Designing a minibinder for a DinB family protein

A lone tryptophan sits among the leucines, histidines and aspartates of a largely helical site on the target, a DinB family protein from a Planctomycetales bacterium. No binding measurements enter this account; every structure and every effect is a prediction.

Target sequence: MTTPLDTANSIEMLVDLWRDRLKAVPVGFAHSKPTADRWSISEVVGHLVDSACNNHQRFVRAQATDALEFPKYEQNDWVSAAHYRKLDWESLVTLWCEYNKLLACLIRNMPAKCLAVPCTITPYDTCTLEFLVIDYLDHLNHHLAILDARIAQQETP

Starting binder, 65 residues: QEYTEEQIAEFRQMGKSSVQNKMYLKRGKGKDTSELDELEEKIENMTDEEIAEMYDKGWKKKPWP

The two are predicted to dock like this:
């Protein structure tokens, strides 16, 4: 069973590792879309910033209520509206890293009594705050694996 | 489901990378990685059909954004 401390430590370890890997990606490639229907590397990182933003609110609000009700967000609309491909690449990577360090601190210091708070992310089934915390790390891992595959394609003809 | 050679290579790398990130985290906790070492080798040696099945059963299920 992954604890909040383990989760916070894992987030910090992953963003430290991936900061250097992402900064090494040439900016032209980072902003390049593989096809019109697929996100660029920078849009995936931007999506991870969007995810940090939404989960920051979920984690904080859940601690202030007996039961959290919070909406799912439209991830494609968020990425489209943000224009992550127009942002400075190094700045975007830095924002992603620092925001996740903030989340790691929040998770590490989360009172244990709050972990059982029921959370409903509409329209999904009710879960616990503990589940949302663990799922956040899983979502991060999911997209880091996608980024790795994309970077490997750059290095392989 | 039929995938191109490029898609299969992408899926294989995604699987290996997921295992590698878990290995990195386990090493940081001082824990044994031998089961993950075996899983990474298994993924490297899977046939294209086995990779497609792994992707269809696992990677289509996304964590919550």
């Amino acid at each position: 069973m992954t604890t909040p401390l383990d989760t916070a430590n894992s987030i910090e370890m992953l963003v430290d590792l991936w900061r250097d890997r992402l900064k090494a990606v040439p900016v032209g490639f980072a902003h390049s879309k593989p096809t019109a229907d697929r996100w660029s590397i920078s849009e995936v990182v931007g999506h991870l910033v969007d995810s940090a933003c939404n989960n920051h609110q979920r984690f904080v609000r859940a601690q202030a209520t007996d039961a959290l009700e919070f909406p799912k967000y439209e991830q494609n609309d968020w990425v489209s509206a943000a224009h992550y491909r127009k942002l400075d690449w190094e700045s975007l990577v830095t924002l992603w890293c620092e925001y996740n360090k903030l989340l790691a601190c929040l998770i590490r210091n989360m009172p244990a009594k709050c972990l059982a708070v029921p959370c409903t992310i509409t329209p999904y089934d009710t879960c616990t705050l503990e589940f949302l915390v663990i799922d956040y790390l899983d979502h991060l891992n999911h997209h880091l694996a996608i980024l790795d595959a994309r970077i490997a394609q750059q290095e392989t003809p | 489901q039929e995938y191109t050679e490029e898609q299969i290579a992408e899926f294989r790398q995604m699987g290996k990378s997921s295992v590698q990130n878990k290995m990195y985290l386990k090493r940081g906790k001082g824990k044994d990685t031998s089961e993950l070492d075996e899983l990474e080798e298994k993924i490297e040696n899977m046939t294209d059909e086995e990779i497609a099945e792994m992707y269809d059963k696992g990677w289509k299920k996304k964590p919550w954004p």

The binder lays its first helix along the target, from S10 and L14 at one end to D148 and A152 at the other. Its third helix presents W59 to the target's H142, and its tail loop reaches the target's Y124 and R58. Each design is built on the best so far, the working design, and compared with it.

The first design mutates S to Y at position 18 and is a better predicted binder. The serine, on the first helix, only grazes the target's A145. Tyrosine lies against the target's N141 and H142, with hydrogen bonds to D138 and, through the backbone, N141. Binder N21 also engages N141. A long ring with a polar tip seems to suit this polar patch, and the mutation is kept.

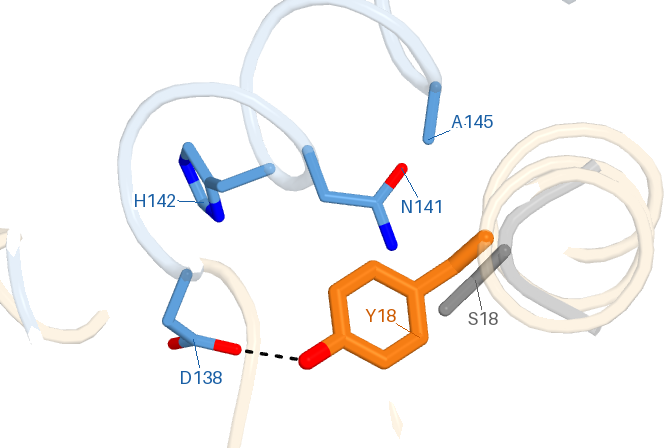
S to Y at position 18, with the old side chain gray, the new one orange, and target D138, N141, H142 and A145 blue. Each close-up shows one of several predicted models, with close polar atoms joined by dashes; the text follows the consensus of the predictions, so the two can differ.

Changing W to F at position 59, on the third helix, is predicted to be harmful. Both rings rest on the target's H142 and A145, but only tryptophan reaches I146, so its larger nonpolar face probably matters. Tryptophan stays.

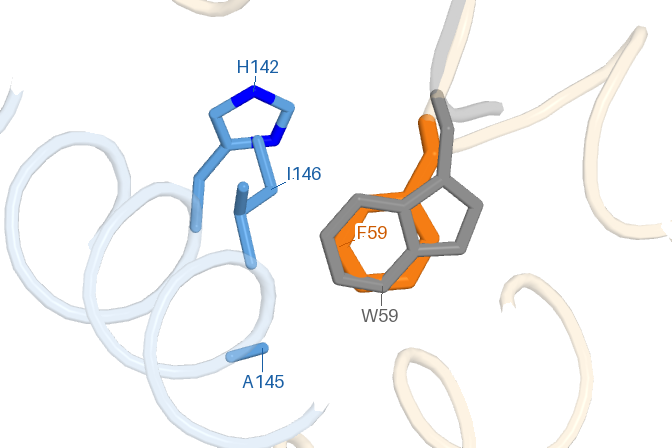
W to F at position 59, beside target H142, A145 and I146.

With K to Y at position 62, in the tail, the design is less likely to bind, by the model. The lysine has no lasting contact here, whereas tyrosine meets the target's H139 and H142. However, binder W64 leaves the target's Y124, F131 and D135 for R38. The tail's new contacts, including a salt bridge from K61 to target D135, apparently fail to compensate.

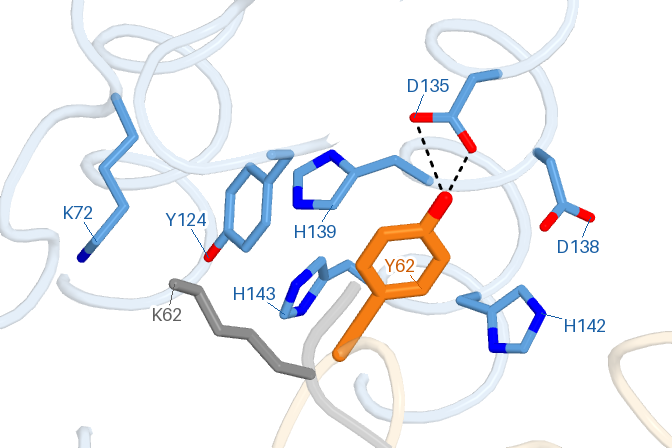
K to Y at position 62, near target D138, H139 and H142.

Mutating Y to N at position 18 gives a poorer predicted binder. Asparagine merely brushes the target's N141 and A145, the hydrogen bond to D138 disappears, and binder N21 lets go of N141. Polarity without reach seems insufficient, so tyrosine remains.

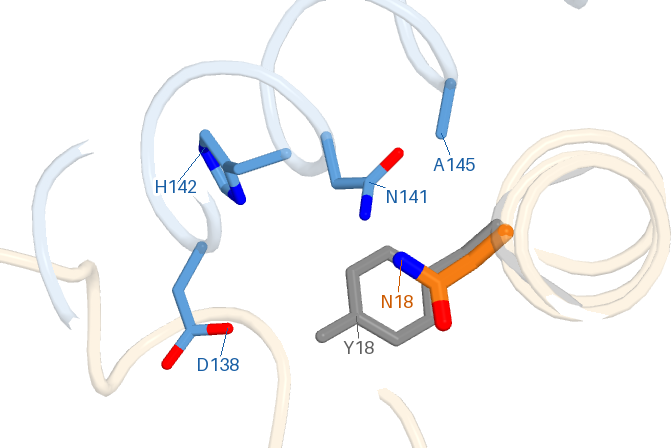
Y to N at position 18, with target D138, N141 and H142.

K to F at position 62 is predicted to be very harmful. Phenylalanine replaces the free lysine with only a glancing touch on the target's H142. Binder W64 again loses the target's Y124 and F131, and binder N21 loses its hydrogen bond to the target's tryptophan, W18. Both rings tried here appear to unseat the tail, and lysine is retained.

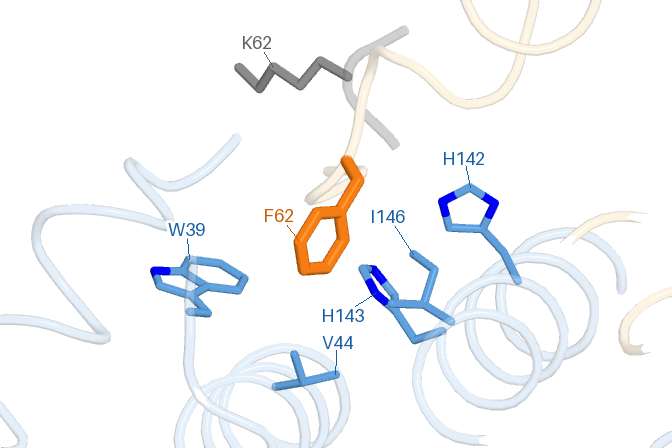
K to F at position 62, with the old binder overlaid on the new pose near target H142, H143 and I146.

The next design combines Q to R at position 13, L to M at position 25 and W to F at position 64, and it is more likely to bind, by the model. Arginine keeps glutamine's contacts with the target's A149 and A152 and adds a salt bridge to D148. Methionine holds the target's S10 and L14, trading M13 for L137. Phenylalanine stays on the target's Y124 and L132 but gives up I121 and F131. Binder E10 also bonds to target Q153, and binder K31 to target D6. The credit cannot be divided, and all three mutations enter the working design.

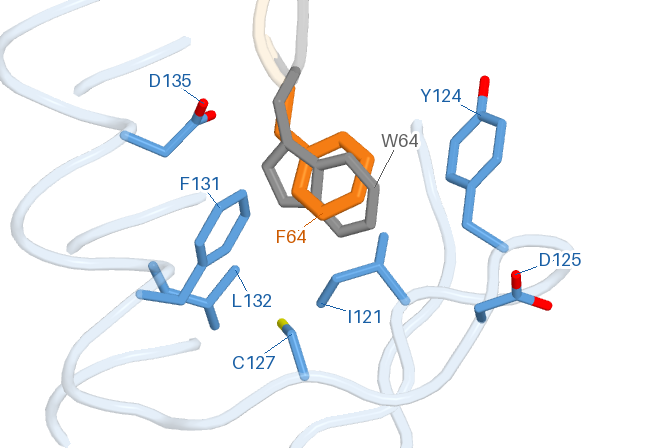
W to F at position 64, among target I121, Y124, F131 and L132.

Together, E to Y at position 6, Y to I at position 24 and G to L at position 28 make a much poorer predicted binder. Beforehand, Y24 rests on the target's M13 and L17, while E6 and G28 skim Q153 and M13, respectively. Afterwards the model cannot place the binder reliably, so the contacts offer no explanation. All three first-helix mutations are dropped.

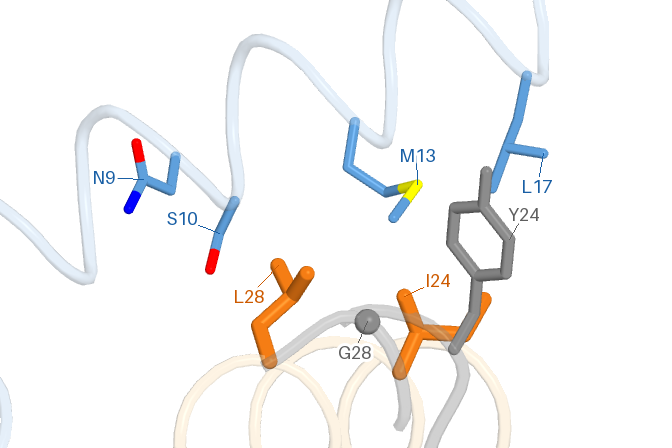
Y to I at position 24 and G to L at position 28, near target S10, M13 and L17.

M to A at position 25 leaves the design far less likely to bind, by the model. Methionine spans the target's S10, L14 and L137, but alanine reaches only S10, and binder W59 slips off target I146. Leaving the nonpolar L14 uncovered is a plausible cause.

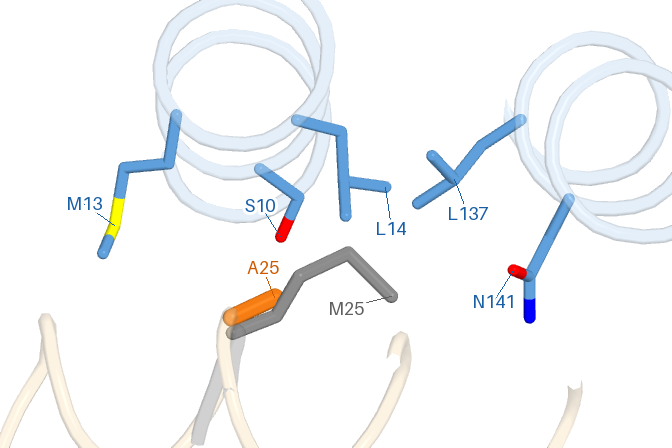
M to A at position 25, facing target S10, L14 and L137.

M to I at position 25 is predicted to be helpful. Isoleucine keeps the target's S10 and L14 and loses L137, while binder K29 takes over from K31 in pairing with target D6. A compact, less flexible hydrophobic group may fit L14 more snugly. The working design now carries isoleucine.

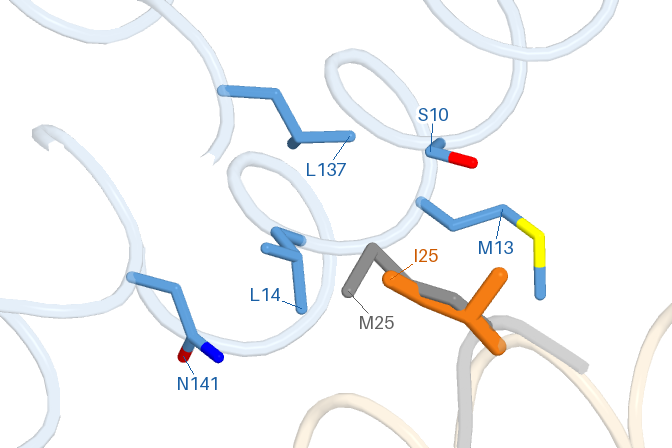
M to I at position 25, facing target S10, L14 and L137.

A much poorer predicted binder results from N to L at position 21. This first-helix asparagine touches the target's L14 and hydrogen-bonds to W18 and N141. Leucine lies against the target's L14, W18, L144 and A145, but its side chain cannot form those bonds, and binder R13 loses its salt bridge to target D148. Despite its greasy neighbours, the position seems to need a polar group.

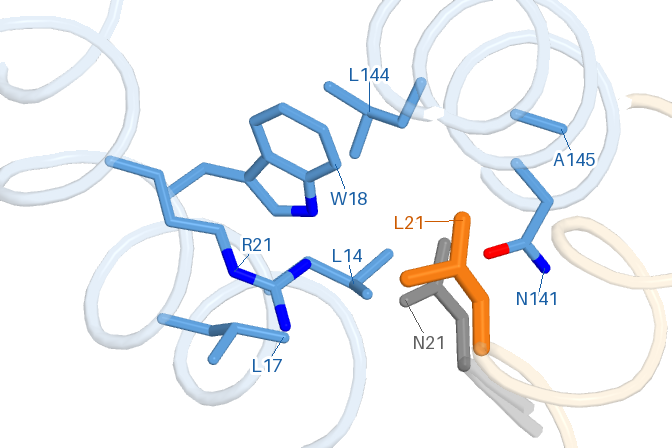
N to L at position 21, among target L14, W18, N141 and L144.

I to W at position 25 is predicted to do great harm. Tryptophan abandons the target's L14 and lies over D6, N9 and S10, while binder Y18 and N21 lose their hydrogen bonds to target N141. The ring is probably too bulky for the space isoleucine fills, so isoleucine stays.

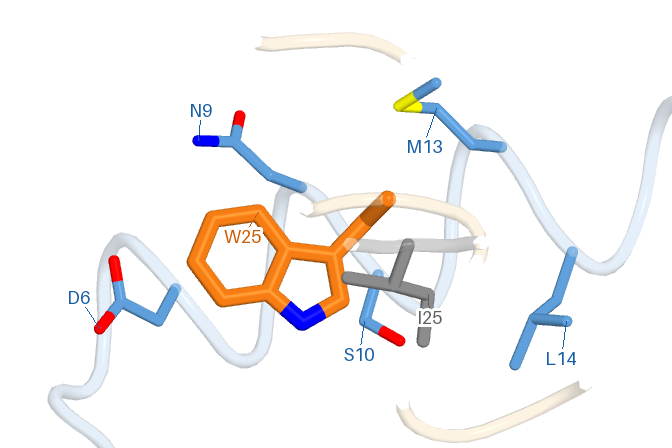
I to W at position 25, with target D6, N9, S10 and L14.

K to A at position 29, late in the first helix, is predicted to be harmless, with no gain either. The lysine's salt bridge to target D6 and its hydrogen bonds to D6 and S10 all vanish. Binder K31 pairs with D6 instead, which may cover the loss. The working design keeps K29.

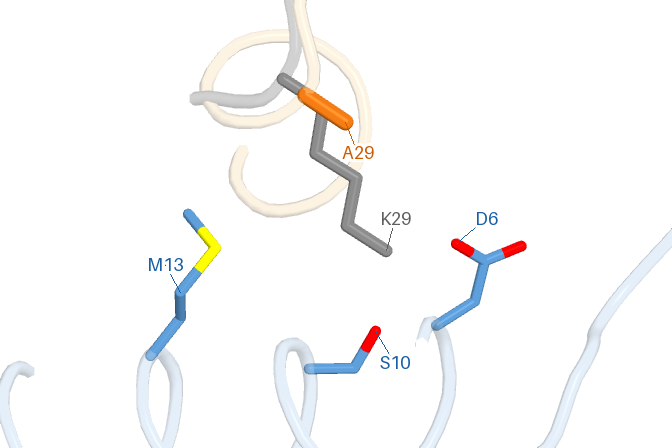
K to A at position 29, beside target D6 and S10.

Reversing an earlier mutation, F to W at position 64 leaves the design about as likely to bind, by the model. In the working design, phenylalanine now only skims the target's Y124 and H139. Tryptophan settles among I121, Y124, C127, F131, L132 and D135, so the contacts do not explain the tie. It does suggest that the earlier triple mutation owed little to position 64. Phenylalanine remains.

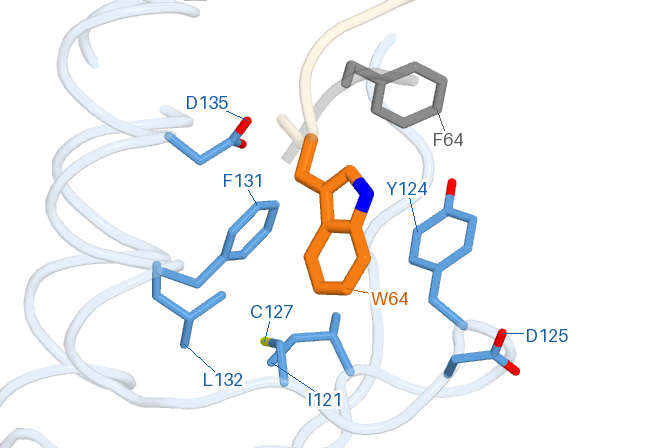
F to W at position 64, among target I121, Y124, F131 and L132.

With Y to M at position 24, the design is a far poorer predicted binder. Tyrosine covers the target's M13 and L17, whereas methionine holds only L17, and binder K29 loses hydrogen bonds to target D6 and S10. A broad ring may be needed to bridge these two hydrophobic side chains.

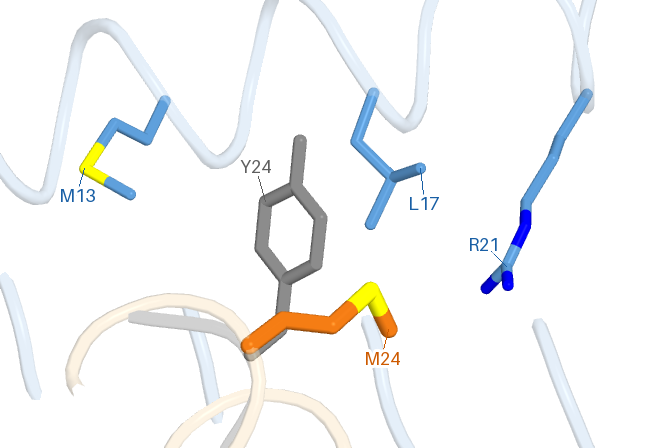
Y to M at position 24, against target M13 and L17.

E to N at position 10, K to W at position 22 and P to K at position 65 are jointly predicted to be very harmful. Asparagine forfeits glutamate's salt bridge to target R38 and hydrogen bond to Q153. Tryptophan finds the target's L137, where K22 only grazed N141. The terminal lysine keeps proline's contacts with target R58 and H139 and adds H47, Y73 and Q75. The lost charge pair could matter, but no single mutation can be blamed, and none is kept.

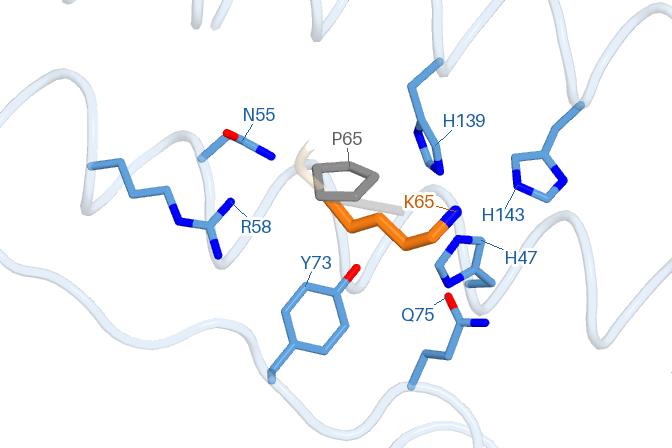
P to K at position 65, near target H47, R58, Y73 and H139.

A design with E to S at position 10, R to M at position 13 and Y to S at position 18 is much less likely to bind, by the model. The salt bridges to target R38 and D148 both go, although methionine still touches D148, A149 and A152. Serine at 18 bonds to target N141 but misses D138 and H142. That fits the earlier results at 18, while the other mutations' shares are unknown. The working design is unchanged.

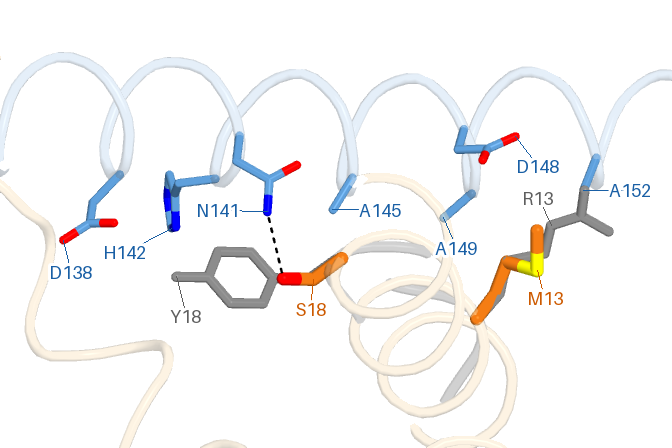
R to M at position 13 and Y to S at position 18, along target D138, N141, H142 and D148.

K to L at position 29 makes essentially no predicted difference. Leucine rests on target D6 without lysine's polar bonds, and binder K31 again supplies the salt bridge. The position appears tolerant, and lysine stays.

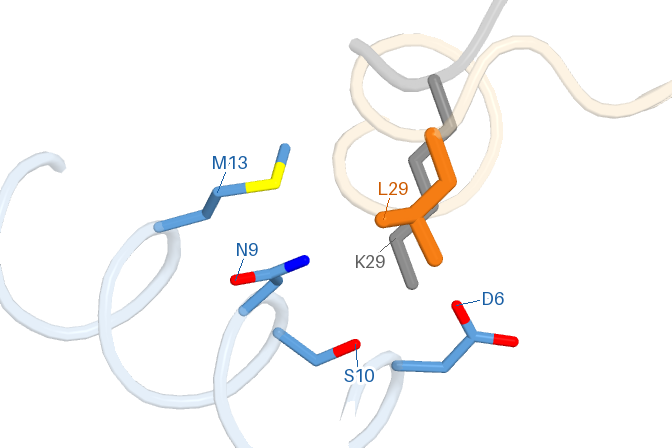
K to L at position 29, beside target D6 and S10.

N to S at position 21 yields a far poorer predicted binder. Serine still bonds to the target's N141 but loses W18 and L14. The binder shifts, and its Y18 loses the backbone bond to N141. As with leucine, the result suggests that asparagine's ability to link both polar partners matters.

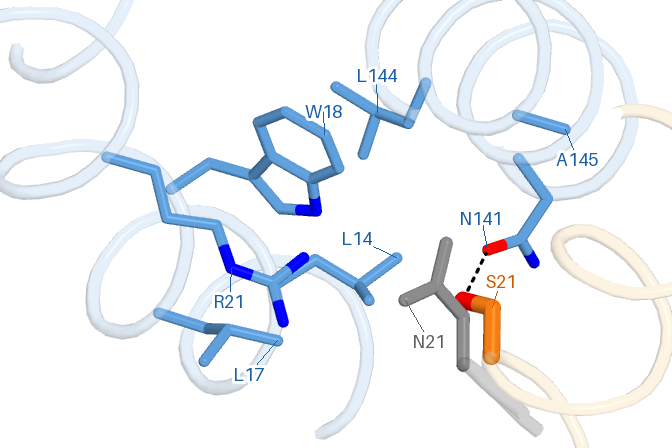
N to S at position 21, with target L14, W18 and N141.

The best design overall is the one made by M to I at position 25. Relative to the start it carries R13, Y18, I25 and F64, and it is a far better predicted binder, with a confidently modelled interface.

Final sequence: QEYTEEQIAEFRRMGKSYVQNKMYIKRGKGKDTSELDELEEKIENMTDEEIAEMYDKGWKKKPFP

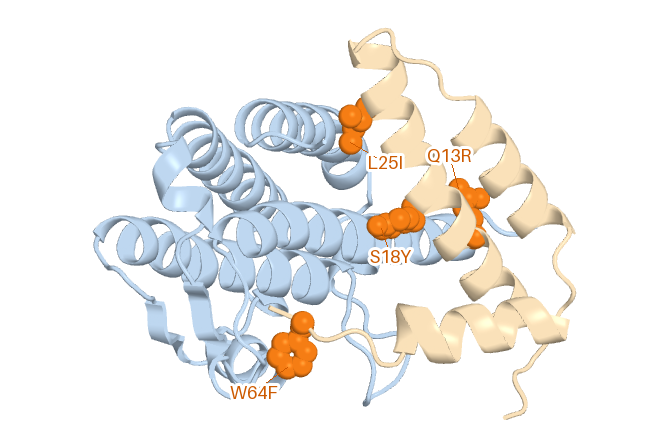
The whole final complex, with the target pale blue, the binder pale orange and the side chains that differ from the start as orange spheres.

Against this target, the predictions favor an interface carried by the binder's first helix. They favor tyrosine at 18 to reach target D138 and H142, asparagine at 21 to link target W18 and N141, tyrosine at 24 over target M13 and L17, and a medium-sized hydrophobic residue at 25, best of those tried isoleucine, on target L14. Tryptophan at 59 supports them by reaching target I146. Binder E10 and R13 complement target R38 and D148, though neither is tested alone. Position 29 is forgiving, and 64 accepts either phenylalanine or tryptophan. The predictions argue against short side chains at 18, leucine or serine at 21, methionine at 24, very small or very bulky residues at 25, a smaller ring at 59 and aromatic rings at 62.